# Substitutions in a minibinder against a bacterial MoaD/ThiS family protein

The target is a MoaD/ThiS family protein from bacteria.

Target sequence: MAHVSLIGNLRQYTGGITELDVEAATVRQLFTRLSDKFPELGPHLEKGSAVAIDGQIYQDALFQPIGPDSDVHILPQIAGG

Starting binder sequence: GLSVAERARRGLAALRRFIAQFARMTGTELMRIESAGLDGDGRSRIEVKLAREDAPELRRIVEEFARRVDPSATAELDPETNIARVYFVD

Predicted starting complex, target first:
Amino acid sequence: MAHVSLIGNLRQYTGGITELDVEAATVRQLFTRLSDKFPELGPHLEKGSAVAIDGQIYQDALFQPIGPDSDVHILPQIAGG
Amino acid sequence: GLSVAERARRGLAALRRFIAQFARMTGTELMRIESAGLDGDGRSRIEVKLAREDAPELRRIVEEFARRVDPSATAELDPETNIARVYFVD
Repeated sequence: MAHVSLIGNLRQYTGGITELDVEAATVRQLFTRLSDKFPELGPHLEKGSAVAIDGQIYQDALFQPIGPDSDVHILPQIAGG
Repeated sequence: GLSVAERARRGLAALRRFIAQFARMTGTELMRIESAGLDGDGRSRIEVKLAREDAPELRRIVEEFARRVDPSATAELDPETNIARVYFVD
């Protein structure tokens, strides 16, 4: 499972949950499952939130694979006000 | 073996680029390099100021990145200052 953390103000969209494990093989699958679990988070992921996977930053990379024990950090990305 | 000074320069350059990219992605400066040099044991030590509210998570992100540059790298968080001391050479 991916070990997921939410950075910064994204935590307000999960009711304060900051870390969780999610079964996902790609960034797209991860975002879909996070959006299903936390509906208020989904729109912020759709805007192209960046992720740090095992120490590398990816943006607009929905097909990027996620390893079975990867550390994934969802980064806040503010596009405009 | 490999020059300690050369590994230290590589680690610092890589970390500077990572932190700049991180700031662009987040729209804010959550990490800032405060100092860089060698400690008394000849290891490269880079001090990175982390945003207080995310310091534990940011330390992990920095350490995960540093280990991609140097598998022996570590990052130690000082909880009083929220400075992560990043070491690239063992």

All structures and binding effects described here come from computation rather than measurement.

## Asp54 to Arg

Asp54, on the binder's second helix, hydrogen-bonds to the backbone of target Gly8 and forms a salt bridge with target Arg11. Where it becomes Arg, predicted affinity falls steeply. The variant cannot be placed on the target with confidence. Probably the long, positive side chain both loses the hydrogen bond and repels Arg11.

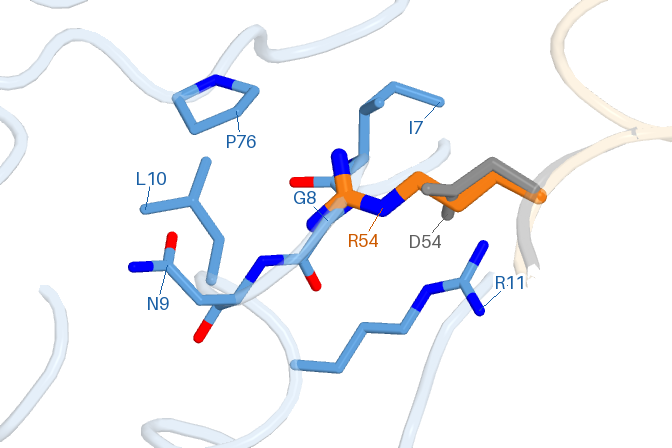
Asp54 to Arg, laid onto the earlier pose, with the old side chain gray, the new one orange, and target residues including Gly8 and Arg11 blue. These views use one predicted model apiece and draw its polar contacts as dashes; some don't hold up in repeat predictions, and the text doesn't count them.

## Thr26 to Leu

Thr26, on the binder's first helix, rests against target Pro76. The sequence with Leu here is predicted to bind far more loosely than the starting design. No reliable complex emerges, so I can only suggest that leucine needs more room than there is beside the proline.

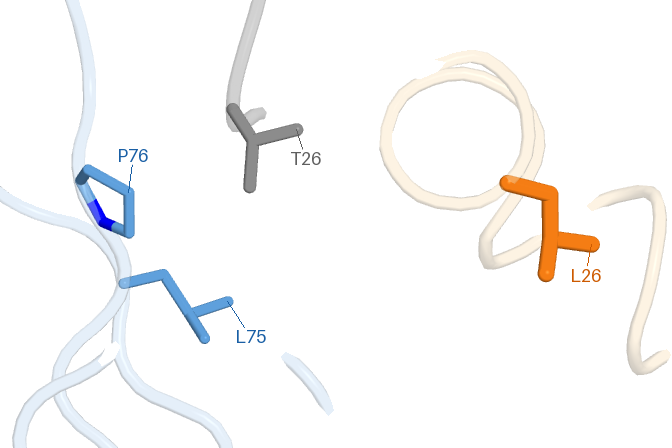
Thr26 to Leu, laid onto the earlier pose, beside target Leu75 and Pro76.

## Glu53 to Pro

Binder Glu53, in the second helix, only grazes target Arg11. Proline here pushes predicted binding sharply downward, and the binder's placement becomes uncertain. So small a contact hardly explains the loss. More likely proline, with its constrained backbone and missing amide hydrogen, distorts the helix right next to binder Asp54.

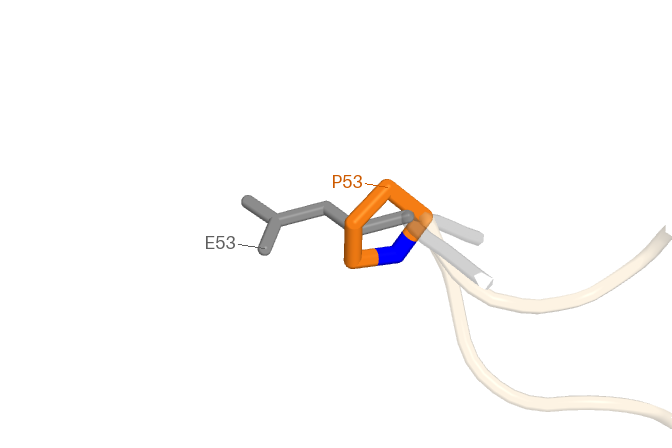
Glu53 to Pro, laid onto the earlier pose, with no target residue near enough to draw.

## Ile61 to Tyr

Ile61, on the binder's second helix, lies against target Ile7 and His73. Compared with the best design so far, still the starting one, Tyr is predicted to make a much poorer binder. There is no dependable binding geometry to inspect, but a large, rigid ring plausibly does not fit between helix and target strands.

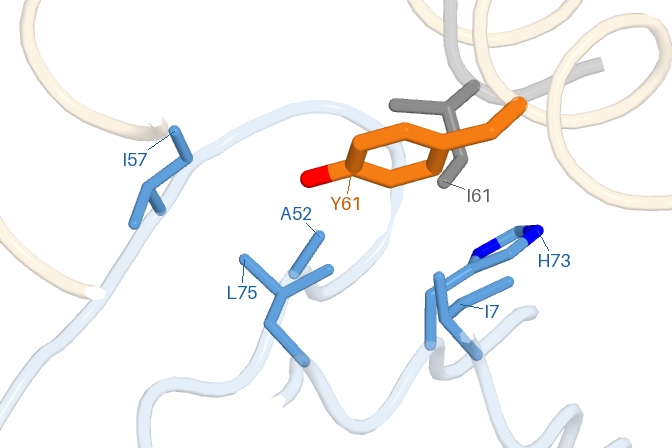
Ile61 to Tyr among target Ile7, Ala52, Ile57, His73 and Leu75.

## Glu57 to Ala

Binder Glu57, in the second helix, touches target Ile7 and pairs with target Arg11, while sitting near the like charge of target Glu19. Where Ala replaces it, predicted affinity climbs a long way, and this variant becomes the best design so far.

Ala57 merely brushes target Ser5, Ile7 and His73, so the gain probably comes from what is removed. Glutamate's bulk and its repulsion from Glu19 may cost more than its salt bridge repays.

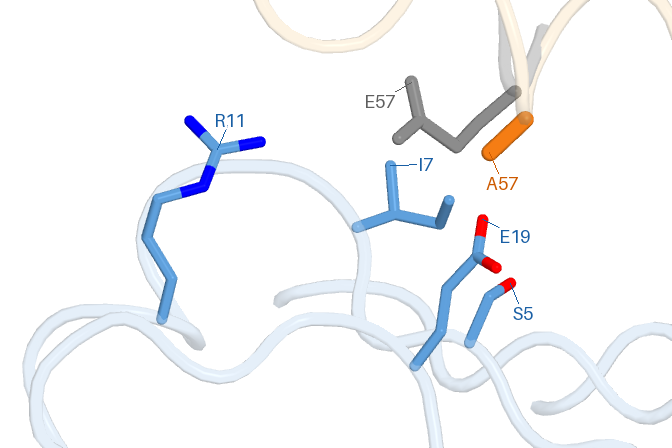
Glu57 to Ala with target Ser5, Ile7, Arg11 and Glu19.

## Arg68 to Tyr

In the Ala57 design, Arg68 of the binder's second helix lies across target Gly55 and Gln56 and hydrogen-bonds to the latter. The sequence containing Tyr68 is expected to bind more loosely, so Arg stays. The ring still meets Gln56 but loses the hydrogen bond and the Gly55 contact. Arginine's flexible reach seems better matched to this polar patch.

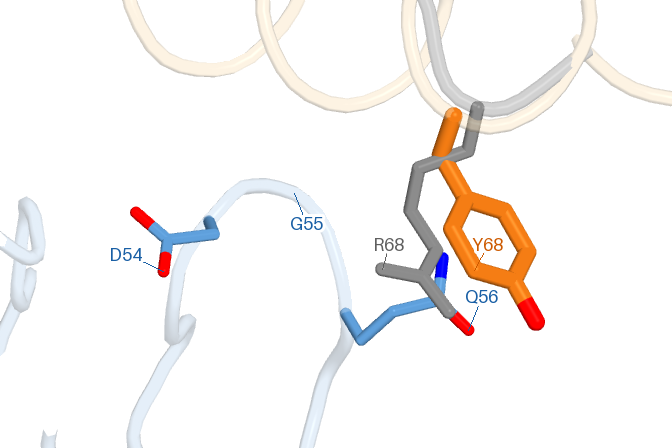
Arg68 to Tyr beside target Asp54, Gly55 and Gln56.

## Asp54 to Val

Binder Asp54 still engages the target's Gly8 backbone and Arg11 side chain. Valine drives computed binding far downward, leaving no convincing docked arrangement. Its side chain can make neither polar interaction, and its branched shape may also crowd the target loop.

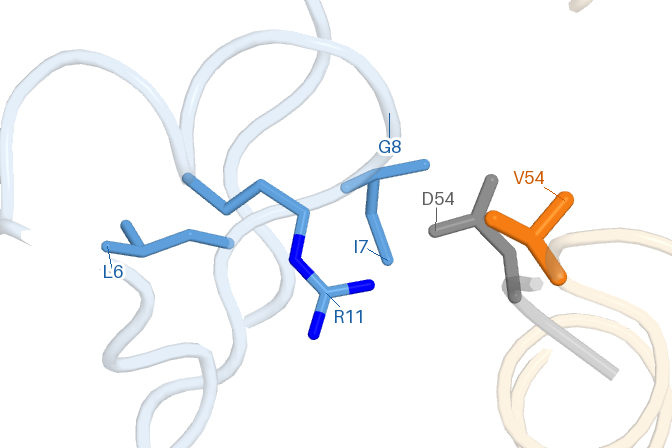
Binder Asp54 to Val near target Leu6, Ile7, Gly8 and Arg11.

## Arg24 to Lys

Arg24, on the binder's first helix, makes only glancing contact with target Ile78. Against the best design so far, Lys is predicted to leave binding about unchanged, and it is not carried forward. Lysine skims Ile78 in the same way, as one might expect when charge is conserved at the rim of an interface.

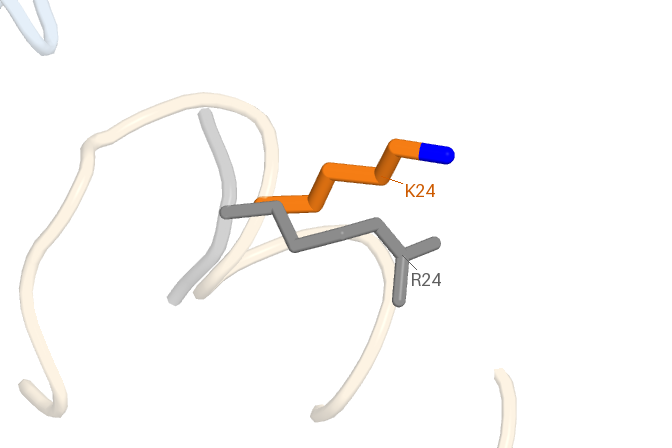
Arg24 to Lys, with no target residue close enough to show.

## Phe65 to Val

Phe65, on the binder's second helix, sits over target Gly55. Where it is trimmed to Val, modelled affinity rises, and Val65 joins Ala57 in the best design so far.

Valine keeps the Gly55 contact. Binder Phe18 now reaches that glycine too, while binder Ile61 loses touch with target Ile7. Glycine has no side chain, so a compact hydrophobic group may be enough to cover it, letting the helices settle differently around the loop.

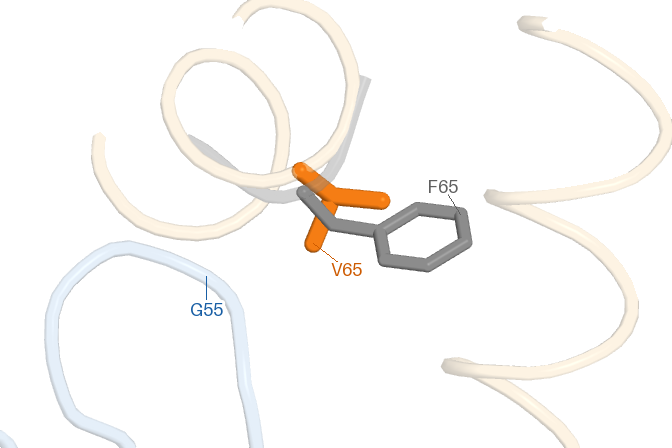
Phe65 to Val at target Gly55.

## Glu64 to Ser

Binder Glu64, in the second helix, hydrogen-bonds to the target's Gly55 backbone and His73. It also touches target Asp54 and Asp71, with its charge close to that of Asp71. The sequence containing Ser64 is predicted to bind about as tightly, and Glu is retained.

Serine keeps only the contact with target Asp54. Meanwhile, the backbone of binder Ala57 gains a hydrogen bond to target His73, and binder Arg60 pairs with target Asp71. These gains and the relieved repulsion may offset the lost bonds.

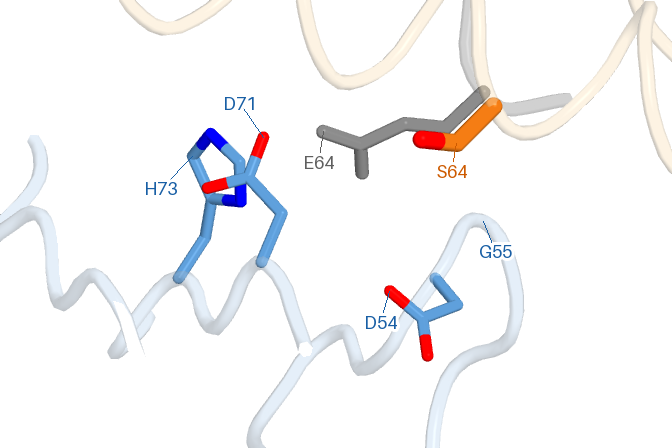
Glu64 to Ser with target Asp54, Gly55, Asp71 and His73.

## Asp54 to Ile

This substitution puts isoleucine in place of binder Asp54, the partner of target Gly8 and Arg11. It sends predicted binding steeply down, and the model finds no trustworthy way to seat the binder. As with valine, a branched hydrocarbon probably covers a polar backbone group without offering it a hydrogen bond.

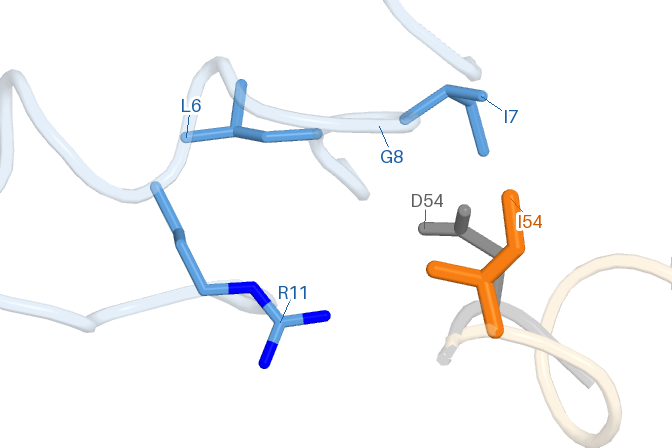
Binder Asp54 to Ile near target Leu6, Ile7, Gly8 and Arg11.

## Met25 to Ile

Met25, on the binder's first helix, leans on target Gln59. Against the best design so far, Ile is predicted to give a better binder, and it is carried forward.

Ile25 contacts target Ala50, Ile57 and Leu75 as well as Gln59, and its backbone hydrogen-bonds to that of target Ile78. The stiffer, branched side chain appears to nest better in this largely hydrophobic patch. Changes on the second helix may contribute too. The backbone of binder Ala57 bonds to target His73 as binder Glu64 lets go of it, and binder Arg60 gains a hydrogen bond to target Ser5 and a salt bridge with target Asp71.

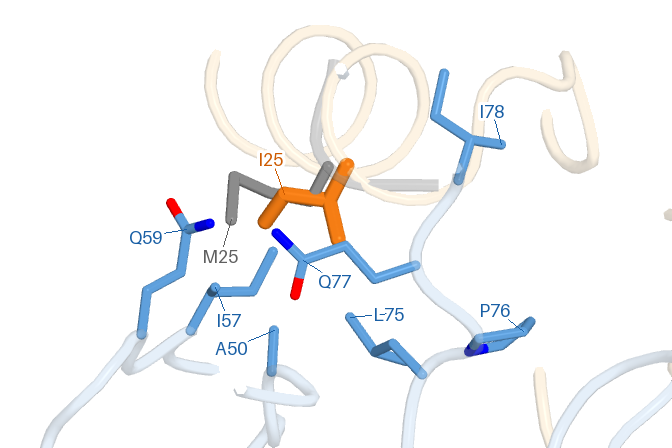
Met25 to Ile among target residues including Ala50, Ile57, Gln59, Leu75 and Ile78.

## Val65 to Thr

Binder Val65 covers target Gly55, and threonine swaps one of its methyl groups for a hydroxyl. Where this substitution is made, computed affinity drops, so Val stays.

Thr65 scarcely reaches Gly55. Binder Glu64 trades its hydrogen bond to that glycine for one to target His73, and binder Ala57 and Arg60 lose theirs to target His73 and Ser5, respectively. Since the shape is nearly conserved, added polarity is the likely cause.

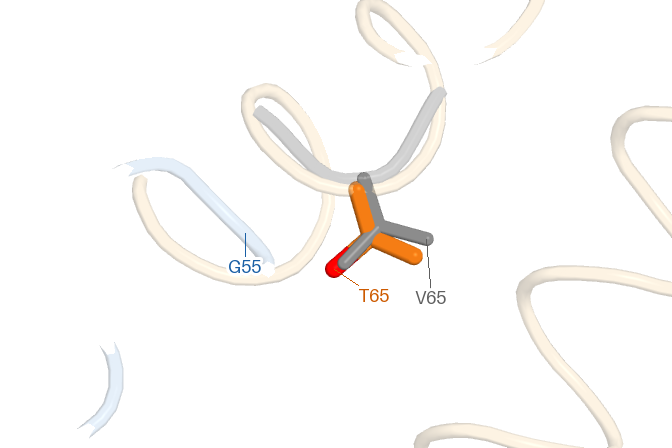
Val65 to Thr at target Gly55.

## Ile61 to Leu

Binder Ile61 now rests on target His73 alone. The sequence containing Leu61 is predicted to bind more tightly and becomes the best design so far.

Leucine has the same partner, while binder Phe18 loses contact with target Gly55 and binder Phe22 with target Ile57. The contacts do not explain the gain. Leucine's greater preference for helices, or a subtly better fit, could be responsible.

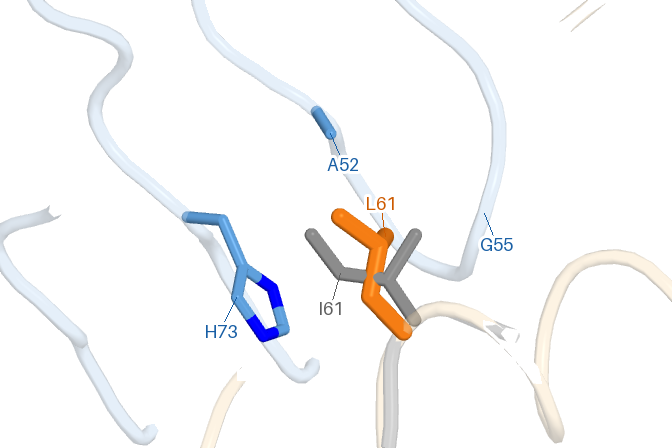
Ile61 to Leu with target Ala52, Gly55 and His73.

## Glu64 to His

At this point binder Glu64 hydrogen-bonds to the target's Gly55 backbone and sits against two like charges, target Asp54 and Asp71. Histidine moves predicted binding essentially nowhere and is not kept.

His64 touches all three residues and hydrogen-bonds to Asp71. Binder Arg68 gains a bond to the Gly55 backbone but loses its packing there and its bond to target Gln56. Once again, removing repulsion seems to be balanced by losses nearby.

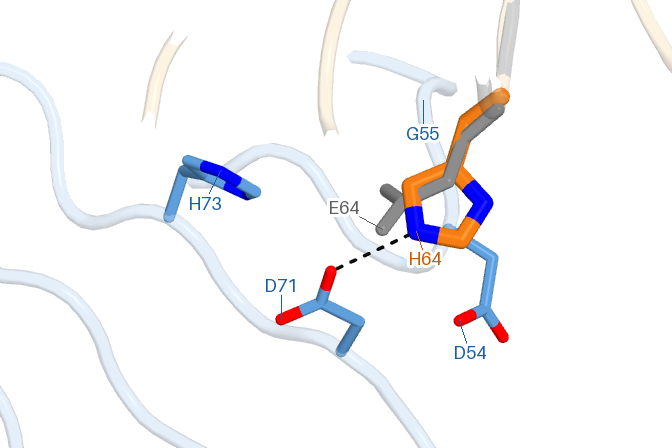
Glu64 to His with target Asp54, Gly55, Asp71 and His73.

## Leu61 to Trp

Binder Leu61 lies against target His73. Relative to the best design so far, Trp is predicted to make a far poorer binder.

The indole keeps His73 and both touches target Gly55 and hydrogen-bonds to its backbone, while binder Phe22 picks up target Ile7. These extra contacts do not account for the loss. Taken with the tyrosine variant, the result suggests that a big aromatic keeps the helix from seating properly.

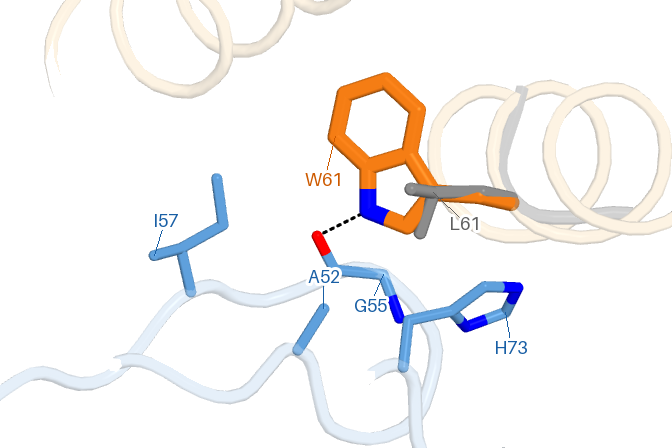
Leu61 to Trp among target Ala52, Gly55, Ile57 and His73.

## Asp54 to Ser

Here serine replaces binder Asp54, with its hydrogen bond to target Gly8 and salt bridge to target Arg11. With this substitution, predicted affinity is roughly preserved, and Asp remains in the design.

Ser54 keeps the bond to the Gly8 backbone, and both it and binder Leu58 now contact target Ile7. The salt bridge therefore looks dispensable when a small polar residue maintains that bond, perhaps helped by the extra packing.

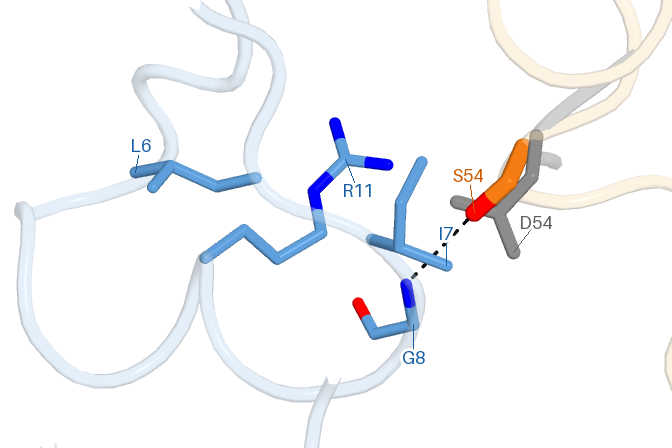
Binder Asp54 to Ser near target Leu6, Ile7, Gly8 and Arg11.

## Asp54 to Ala

Alanine removes the carboxylate that binder Asp54 presents to target Gly8 and Arg11. This pushes modelled binding downward, and Ala54 makes no persistent contact with the target. The comparison with serine points to the value of the Gly8 hydrogen bond. The penalty is milder than for Val, Ile or Arg, probably because alanine adds no awkward bulk.

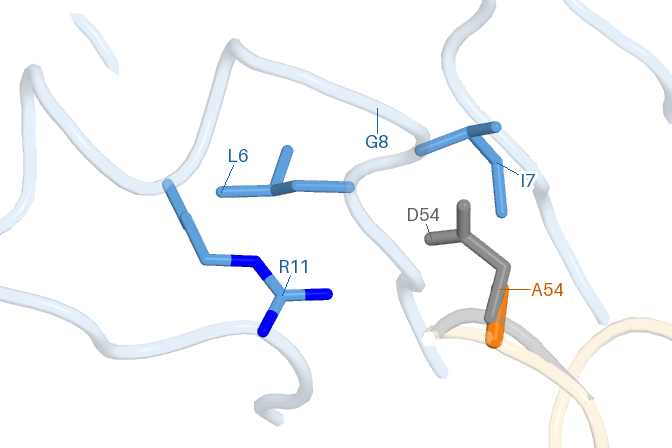
Binder Asp54 to Ala near target Leu6, Ile7, Gly8 and Arg11.

## Ala57 to Tyr

Binder Ala57 hydrogen-bonds through its backbone to target His73. Against the best design so far, Tyr is expected to leave a weaker binder, so Ala stays.

Tyr57 retains that bond, lies against target Ser5, Thr18 and Glu19, and hydrogen-bonds to Thr18. The contacts alone would not suggest a loss. As with glutamate, a larger side chain may cost more to accommodate on this polar surface than its interactions return.

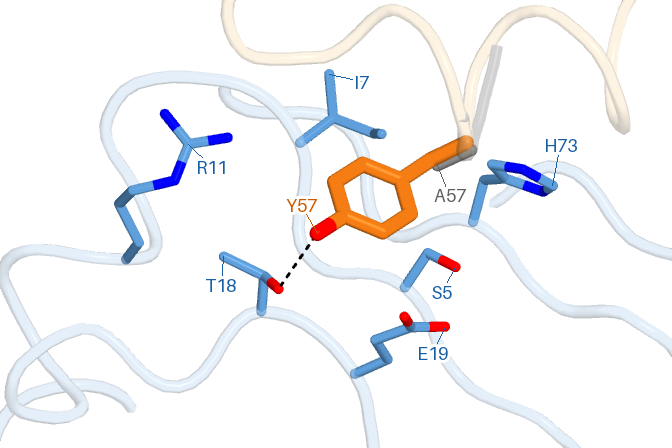
Ala57 to Tyr with target residues including Ser5, Thr18, Glu19 and His73.

## The design with Ile25, Ala57, Leu61 and Val65

The best design overall combines Met25 to Ile, Glu57 to Ala, Ile61 to Leu and Phe65 to Val. It is predicted to bind far better than the starting sequence, and its interface is modelled with confidence.

Final binder sequence: GLSVAERARRGLAALRRFIAQFARITGTELMRIESAGLDGDGRSRIEVKLAREDAPALRRLVEEVARRVDPSATAELDPETNIARVYFVD

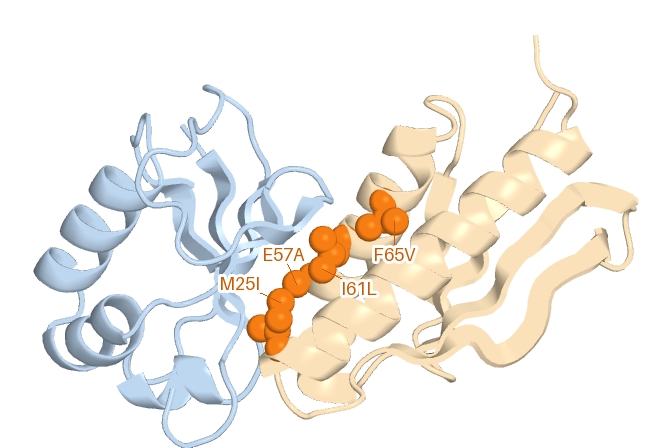
The whole final complex, with the target pale blue, the binder pale orange, and side chains that differ from the start as orange spheres.

## What this target wants from a binder

On the binder's first helix, the predictions favor close, mostly hydrophobic packing. Ile25 suits the patch of target Ala50, Ile57 and Leu75, and Thr26 is strongly preferred to leucine beside target Pro76. Binder Phe18 and Gln21 meet target Ile57, and binder Phe22 meets target Leu75, although no variant tests those three.

On the second helix, they favor modest side chains facing the target. Binder position 54 needs a small polar residue, Asp or Ser, that can bond to the target's Gly8 backbone. Binder position 57 does best with Ala, 61 with Leu against target His73, and 65 with Val over target Gly55. Longer polar residues flank these, with binder Arg60 reaching target Ser5, Glu19 and Asp71, and binder Arg68, preferred to tyrosine, bonding to target Gln56. Binder position 64 accepts Glu, Ser or His, and 24 accepts Arg or Lys.

The predictions argue against giving the binder aromatics at 57, 61 or 65, glutamate at 57, threonine at 65, arginine or a nonpolar side chain at 54, or proline at 53. On this surface they tend to favor a side chain that fits the available space over one that simply makes more contacts.